# Interface mutations in a minibinder against inositol-phosphate phosphatase

The binder covers a set of β-strands, with their bordering loops and helices, on an inositol-phosphate phosphatase from a Betaproteobacteria bacterium. The strands present many nonpolar side chains, flanked by acidic and basic residues.

Target sequence: MASITSRYIVAQKIARKAGELAHDFFIRRRSLAIEAKGAQNYVTQADRTVEQLIFDELRREFPSDALLGEESASSFTASEDRVWVIDPVDGTHNFLRGARYYCVSIAYVEKGRREIGVVFDPEHDELFHAR

The 64-residue starting design meets this surface mainly through its first and third helices and a short strand near its C-terminus.

Starting sequence: MSKEERLEKALLAAFEVIFEAAGVNDKDLEEFFFSSDAFEKFKEKLREIFKKNPEYQELFTRRR

Predicted starting complex, target first:
């Protein structure tokens, strides 16, 4: 049975992995010189890919926990008592413009109480975290 | 629940935990809710807190 401490440590590791992936997408966007009409599709692809990474890691570590993100429905088979709330690329407007103000956000909610918060800024390698 | 509401809740939920650990009143954070640069404003607010209360820097990690 996973503890709050275990969830807190793993969330920080996942946020870093996710942020590194988001950063790879950000760099590729700039190098590809994507035009405005293609930029939204690229951002959507990045968002979905980063979300999937976070979901895969959380499912592996905490298979009984529910996951709530951009692409996921509320039809999880996991307990609603333990829920992860994910924003894989927060600040998509900035990401789309090539501005360096985006992040990965991960929160853990247990029985309606927000227990863990993690925000990772990959551009500046800044991890904010609390439980 | 809409996609936008879920995204806003994730960012707010995460920062709410962080700011509560740092002893910050939530009223100061409400105006950031609808800002397009909310992330930057949250970071600036945290830097102000760390200047006044260095003990809260444990809520922040840099590896470079």
């Amino acid at each position: 049975m996973a503890s709050i401490t275990s969830r807190y440590i793993v969330a920080q590791k996942i946020a870093r992995k996710a942020g590194e992936l988001a950063h790879d997408f950000f760099i590729r966007r700039r190098s590809l010189a994507i035009e405005a009409k293609g930029a939204q599709n690229y951002v959507t692809q990045a968002d979905r890919t980063v979300e999937q990474l976070i979901f895969d890691e959380l499912r592996r570590e905490f298979p009984s926990d529910a996951l709530l993100g951009e692409e996921s429905a509320s039809s999880f088979t996991a307990s609603e008592d333990r829920v992860w709330v994910i924003d894989p690329v927060d600040g998509t407007h900035n990401f789309l413009r090539g501005a360096r103000y985006y992040c990965v956000s991960i929160a853990y909610v247990e029985k309606g109480r927000r227990e863990i918060g993690v925000v990772f800024d990959p551009e500046h390698d800044e991890l904010f975290h609390a439980r | 629940m809409s996609k936008e509401e879920r995204l806003e809740k994730a960012l707010l939920a995460a920062f709410e935990v962080i700011f509560e650990a740092a002893g910050v009143n939530d009223k100061d954070l409400e105006e950031f809710f609808f800002s397009s640069d909310a992330f930057e404003k949250f970071k600036e607010k945290l830097r102000e807190i760390f200047k006044k209360n260095p003990e809260y820097q444990e809520l922040f990690t840099r590896r470079r």

All structures are predicted, and every change in binding is a computational model's assessment of them, with nothing measured. Each round mutates the current lead, the best design up to that point. Mutated residues always belong to the binder, and target residues are marked as such.

## Helix 1 and the surrounding contacts

Round 1 changes Ala14 to Asn and Ile18 to Tyr, and the variant scores below the starting design, which remains the current lead. Both original residues rest against target Gly117, with Ala14 also meeting target Ala107 and Ile18 reaching target Val119 and Phe128 through Ala130. The variant cannot be placed reliably. Larger, more polar side chains may fit poorly where the helix lies so close to the strands.

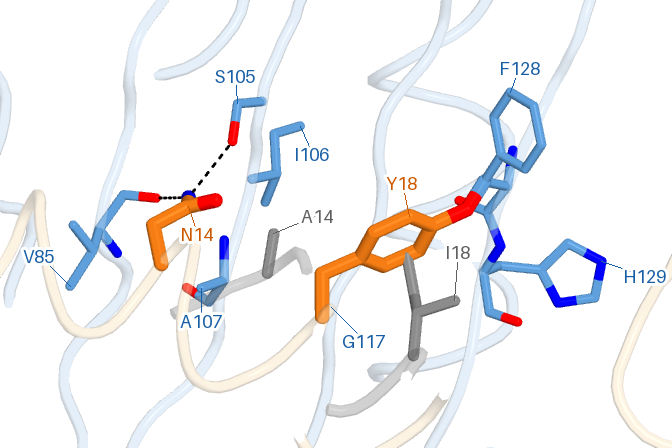
Ala14 to Asn and Ile18 to Tyr near target Ala107, Gly117 and Phe128, with old side chains in gray, new ones in orange and target residues in blue. The close-ups each come from a single predicted structure, whose polar contacts are dashed; some don't hold up in repeat predictions, and the text doesn't count them.

Round 2 pairs Ala14 to Gly with Phe60 to Leu, for a large predicted gain, and both are carried forward. Gly14 only grazes the target around Ala107 and Gly117, where alanine packed. Leu60 keeps the phenylalanine's contacts with target Glu126 and Phe128, and binder Arg63 gains packing against target Asp125. Less bulk may let the binder settle differently, but neither mutation can be credited separately.

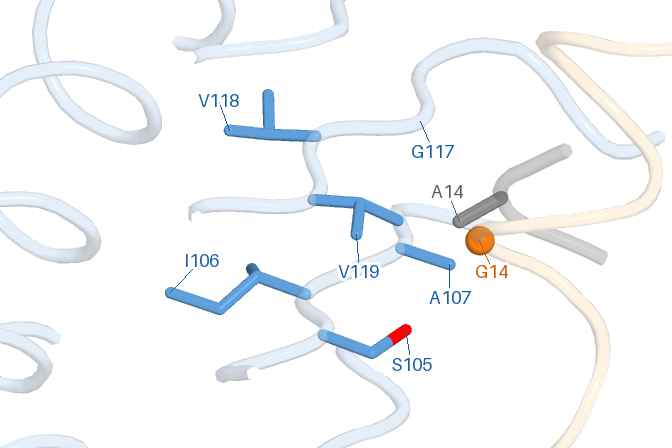
Ala14 to Gly beside target Ser105 to Ala107 and Gly117 to Val119.

In round 3, Ala13 to Phe with Phe39 to Leu is predicted to bind worse than the current lead. Phe13 keeps the alanine's contact with target Arg114 and adds target Val85. On helix 3, Leu39 still meets target Tyr101, Tyr102 and Cys103, but loses target Val119 and Asp121 and a backbone hydrogen bond to target Asp90. Those losses may outweigh the added packing, and the pair is dropped.

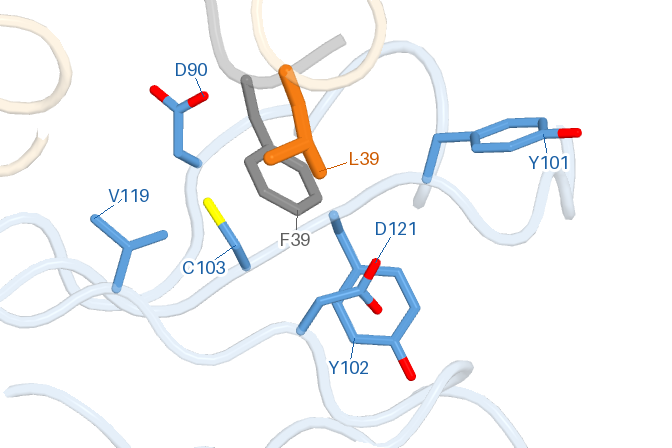
Phe39 to Leu among target Asp90, Tyr101, Tyr102, Cys103, Val119 and Asp121.

Round 4, Ala13 to Gly with Ala38 to Ser, scores far below the current lead. Before mutation, Ala13 lies against target Arg114 and Ala38 brushes target Asp90; afterwards the model finds no dependable binding arrangement. Glycine and serine both favor helices less than alanine does, so weakened helices are one possible cause.

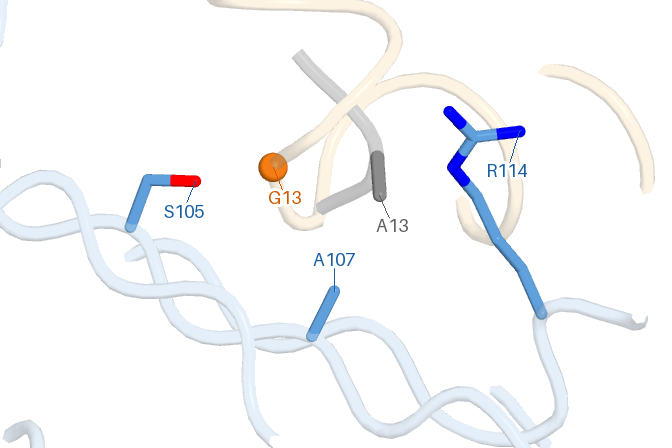
Ala13 to Gly near target Ser105, Ala107 and Arg114.

Glu16 to Ala and Arg63 to Ile together bring a large predicted loss in round 5. In the current lead, Glu16 forms a salt bridge with target Arg114, while Arg63 packs and makes a backbone hydrogen bond with target Asp125, despite the like charge of target Arg16 nearby. The variant's position on the target is uncertain, so the loss cannot be traced to either site.

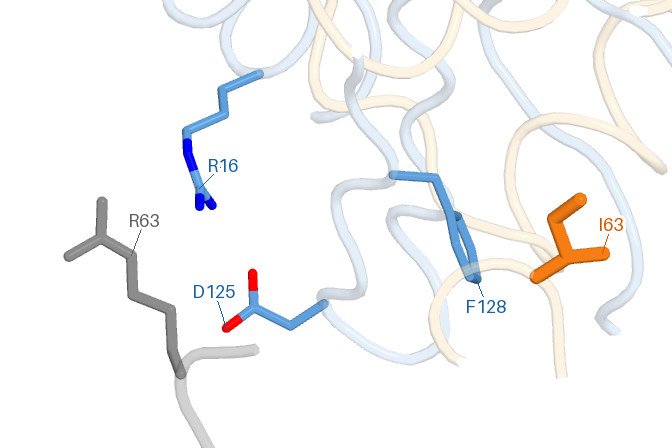
Arg63 to Ile near target Arg16, Asp125 and Phe128, with the variant overlaid on the earlier design's pose.

Round 6 makes Glu16 to Asp and Glu40 to Asp, a combination that is expected to hurt and is not kept. Asp16 retains both packing and the salt bridge with target Arg114, and Asp40 turns a marginal contact with target Asn94 into a hydrogen bond. The contacts do not explain this result.

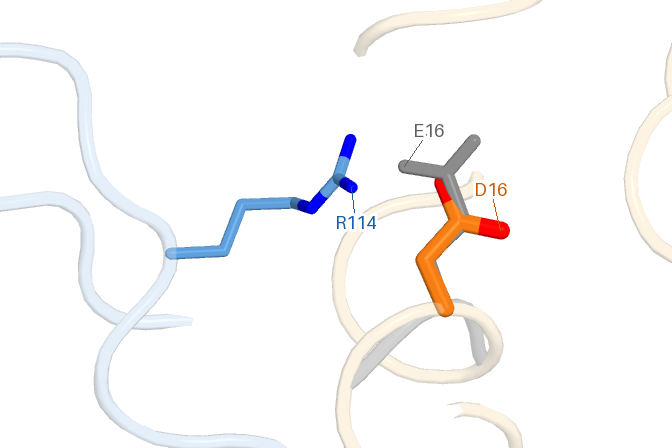
Glu16 to Asp beside target Arg114.

## The target's strands and the Asp90 loop

With Phe50 to Glu and Glu58 to Asn, round 7 underperforms the current lead in silico. Phe50 lightly touches target Phe128, whereas Glu50 has no consistent partner. Position 58 skims target His129 either way. These interface changes are small, so the cost may lie within the binder, perhaps from putting a charge in place of an aromatic ring.

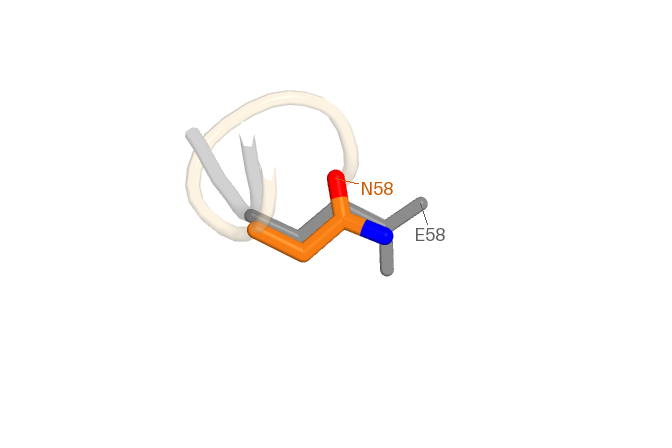
Glu58 to Asn, with no target residue close enough to draw.

Round 8 tests Ile18 to Leu alone, and the design is predicted to bind far worse. Ile18 spans two target strands, touching Gly117 to Val119 on one and Phe128 and His129 on the other. With leucine, no reliable complex emerges. The two side chains share their size and nonpolar character, which suggests that the site depends on shape, including isoleucine's branch close to the backbone.

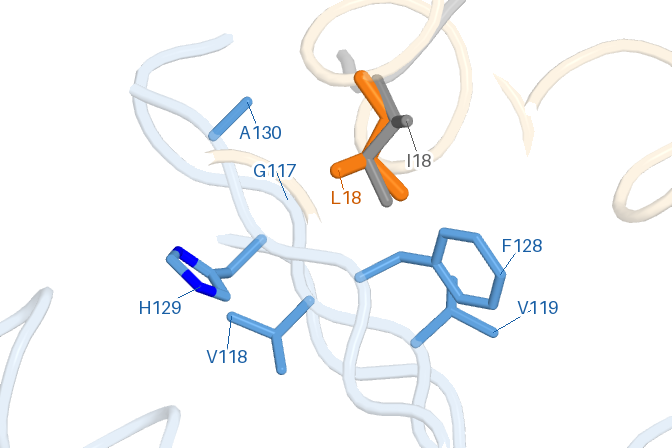
Ile18 to Leu against target Gly117 to Val119 and Phe128 to Ala130.

Phe15 to Tyr, in round 9, is expected to help and joins the current lead. The ring still lies against target Asp90, Cys103 and Val119, and now also hydrogen-bonds to that aspartate. Binder Ile18 picks up target Ala130 as well. The likely benefit is a hydroxyl that suits the acidic edge of this patch without sacrificing aromatic packing.

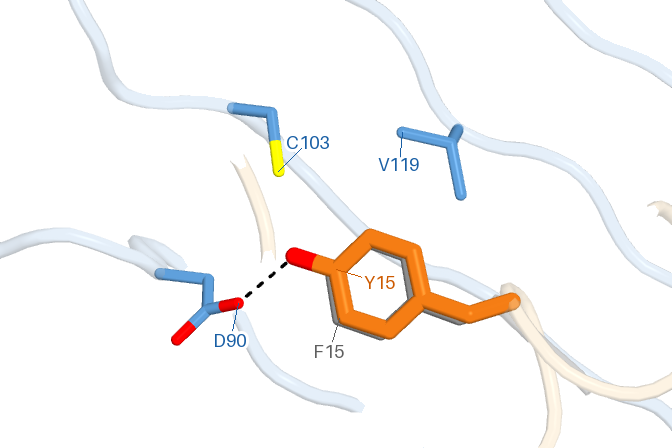
Phe15 to Tyr with target Asp90, Cys103 and Val119.

Round 10 combines Ile18 to Trp with Leu46 to Lys and scores far below the current lead. Both original side chains contact target Phe128, and the variant has no trustworthy placement. Tryptophan may be too large for the site, and lysine would bring charge to a nonpolar contact, though their effects are not separated.

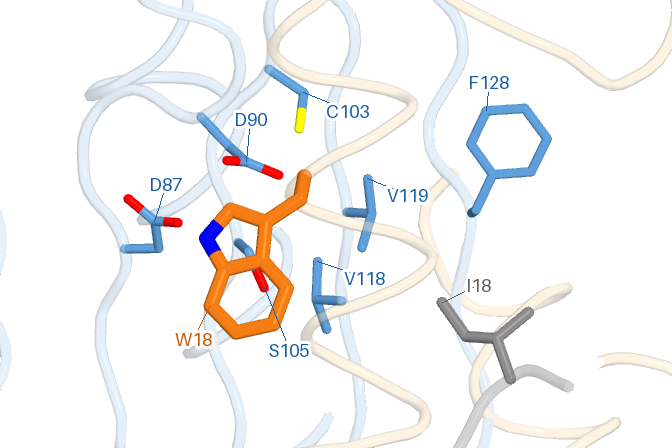
Ile18 to Trp near target Cys103, Ser105, Val119 and Phe128, with the variant overlaid on the earlier design's pose.

## Charged positions around the interface

In round 11, Asp28 to Glu leaves predicted binding essentially unchanged and is not adopted. Neither side chain makes lasting contact with the target from this loop, so an extra methylene with the same charge plausibly matters little.

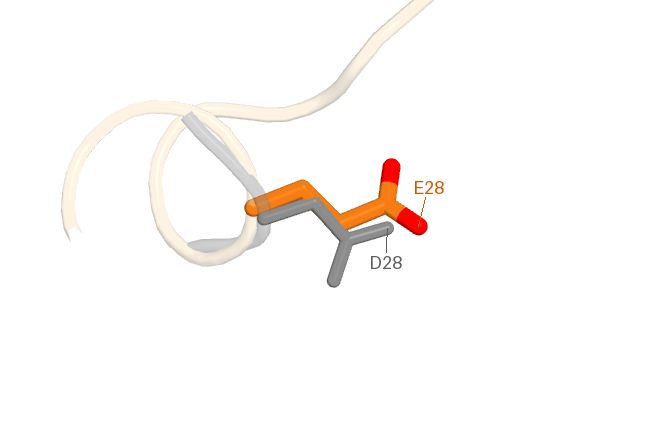
Asp28 to Glu, with no target residue within drawing range.

Round 12 changes Leu11 to Arg and scores about level with the current lead, which stays in place. Leucine on helix 1 rests against target Glu70 and Asp87, whereas arginine packs and forms a salt bridge with target Asp90. Binder Ala13 shifts from target Arg114 to target Val85, and binder Ile18 loses target Ala130. The new charge pair may simply offset the packing given up.

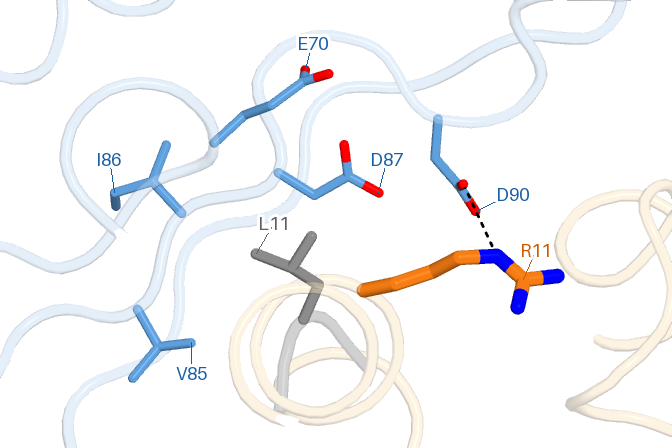
Leu11 to Arg near target Glu70, Val85, Asp87 and Asp90.

Round 13, Glu16 to Ile, outperforms the current lead in silico and replaces it. Isoleucine keeps the packing against target Arg114 but cannot form the salt bridge, and binder Glu20 loses its bridge to that arginine too. Exposed charge pairs often contribute little, and a sizeable nonpolar side chain may better suit the arginine's hydrocarbon stem. Removal of the bridge is therefore unlikely to explain round 5 by itself.

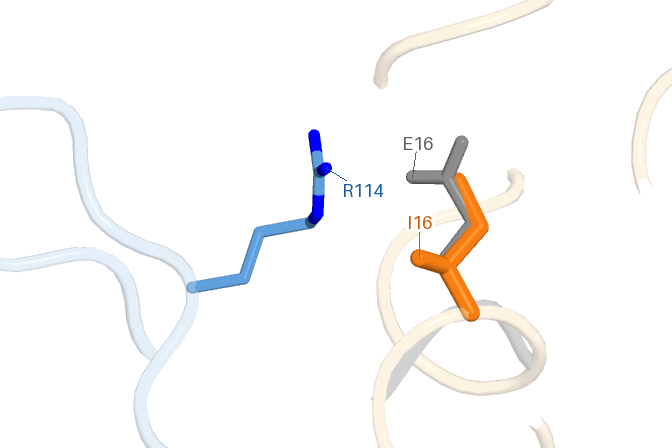
Glu16 to Ile beside target Arg114.

## The C-terminal segment, helix 3 and the loops

Round 14 introduces Gly14 to Ala and Thr61 to Ile, giving a predicted gain, and both are kept. The restored alanine packs against target Gly117. Ile61 preserves the backbone hydrogen bond to target Leu127 and trades threonine's hydrogen bond to target His129 for packing on both residues, consistent with isoleucine's preference for strands. Elsewhere, binder Glu30 gains a salt bridge to target Arg114, and binder Glu40 and Glu58 gain hydrogen bonds to target Asn94 and His129, respectively. Neither mutation is isolated, but a high-ranking design evidently does not require Gly14.

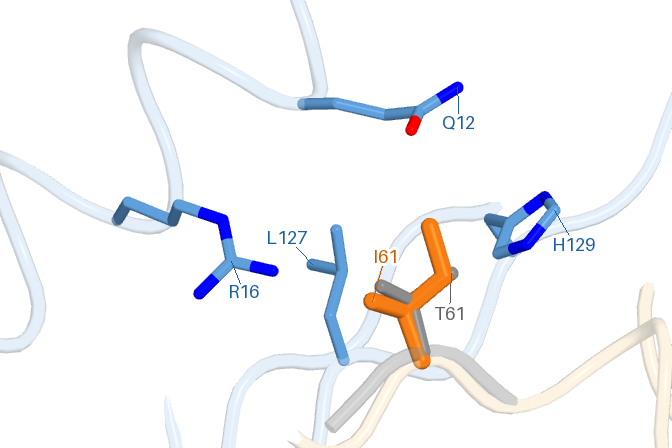
Thr61 to Ile with target Gln12, Arg16, Leu127 and His129.

Phe39 to Leu with Arg64 to Ile produces a large predicted loss in round 15. Leu39 again fails to reach target Val119 and Asp121. The terminal Arg64 hydrogen-bonds to the backbone of target Pro122 and engages target Asp125 through packing, a backbone hydrogen bond and a salt bridge. Ile64 merely brushes target Arg16 and Asp125, so both sites give up contacts and either could contribute.

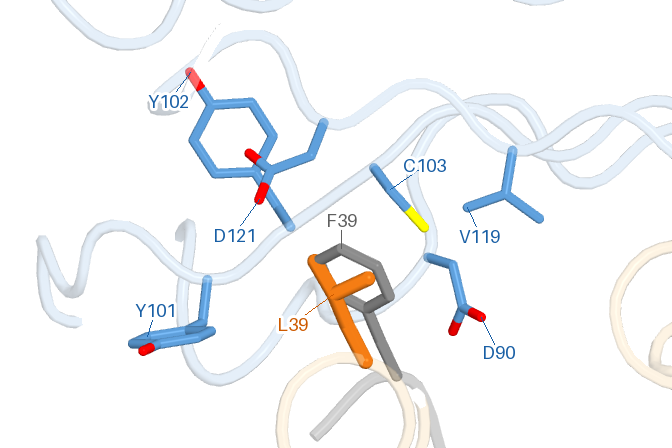
Phe39 to Leu near target Tyr101 to Cys103, Val119 and Asp121.

Round 16 applies Phe39 to Leu alone, and it scores below the current lead. Contacts with target Tyr101 to Cys103 persist while those with target Val119 and Asp121 disappear, and binder Tyr15 loses target Cys103. The ring seems to provide reach that leucine lacks. Because round 15 falls further from the same lead, replacing Arg64 probably carries a cost of its own.

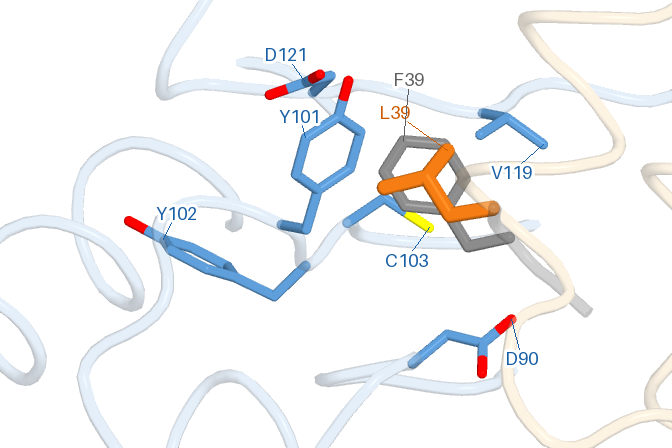
Phe39 to Leu with target Asp90, Tyr101 to Cys103, Val119 and Asp121.

In round 17, Asn25 to Ser is expected to hurt, so asparagine stays. Neither residue has a stable target contact from this loop. Binder Asp37 gains a hydrogen bond to target His93, while binder Glu30 loses its bridge to target Arg114. An altered loop shape is possible, but direct contacts offer no explanation.

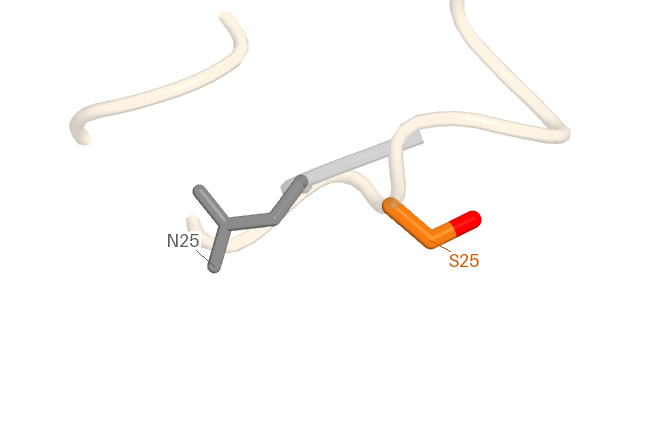
Asn25 to Ser, with no target residue near enough to show.

Round 18 changes Phe42 to Leu and Arg64 to Asn, and the variant is predicted to bind far worse than the current lead. Phe42 on helix 3 lies against target Val119 and Phe128, whereas leucine holds neither. Asn64 keeps only a faint contact with target Asp125 in place of arginine's polar network. Lost packing and lost charge pairing may both contribute.

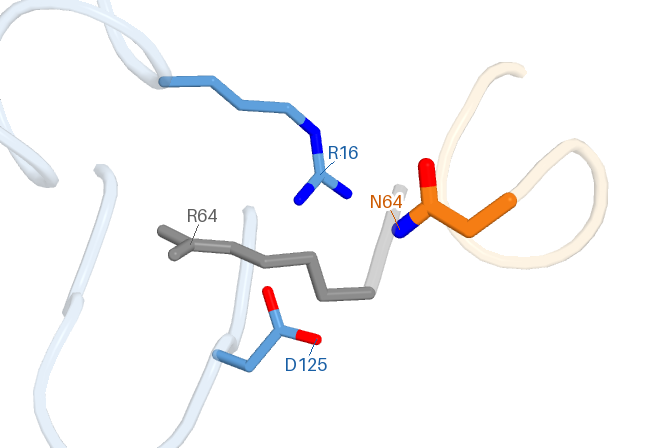
Arg64 to Asn near target Arg16 and Asp125, with the old binder overlaid on the new pose.

Round 19, Phe42 to Tyr, scores far below the current lead and is not kept. Tyrosine loses the contacts with target Val119 and Phe128, and binder Leu7, Tyr15 and Glu30 lose contacts as well. The added hydroxyl probably fits poorly in this nonpolar site, unlike that of binder Tyr15, which has target Asp90 as a partner.

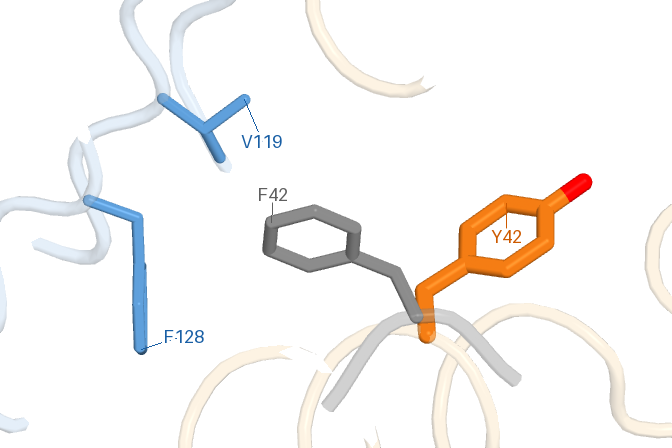
Phe42 to Tyr beside target Val119 and Phe128.

## The interface as a whole

The best design is the one from round 14, which scores far above the start. It carries Phe15 to Tyr, Glu16 to Ile, Phe60 to Leu and Thr61 to Ile, with position 14 back at alanine.

Final sequence: MSKEERLEKALLAAYIVIFEAAGVNDKDLEEFFFSSDAFEKFKEKLREIFKKNPEYQELLIRRR

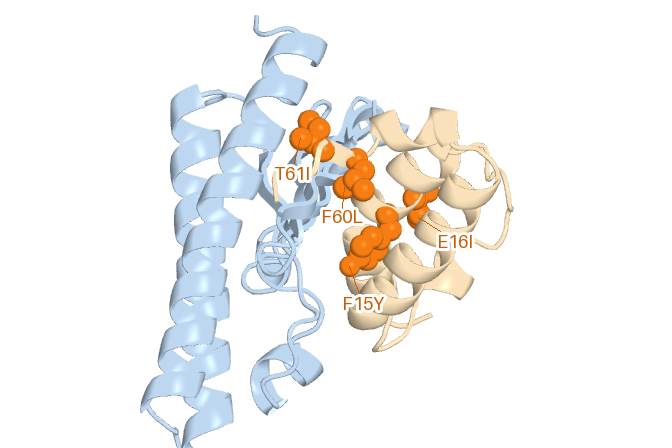
The final complex, with the target in pale blue, the binder in pale orange and side chains that differ from the start as orange spheres.

The predictions favor a closely fitted nonpolar core over target Gly117, Val119 and Phe128. On the binder, this means alanine or glycine at 14, isoleucine at 18 and phenylalanine at 39 and 42, with Val17 and Leu46 packing alongside. At the edges, single mutations support tyrosine at 15, hydrogen-bonded to target Asp90, and isoleucine at 16, against target Arg114.

The favored C-terminal segment pairs its backbone with target Leu127 and His129 and ends in an arginine that engages target Asp125. Binder Leu60 and Ile61 appear to suit this segment, although each arrives alongside another mutation. Binder Lys43 and Arg62 also form modelled salt bridges with target Glu126, but neither is tested.

The predictions argue against leucine at 18 or 39, tyrosine at 42 and serine at 25, conservative as those changes look. Less directly, they disfavor bulky residues at 18, glycine at 13 and removal of Arg64. Overall, they favor preserving side-chain shape in the core and adding a polar group where it finds a partner while the existing packing stays intact.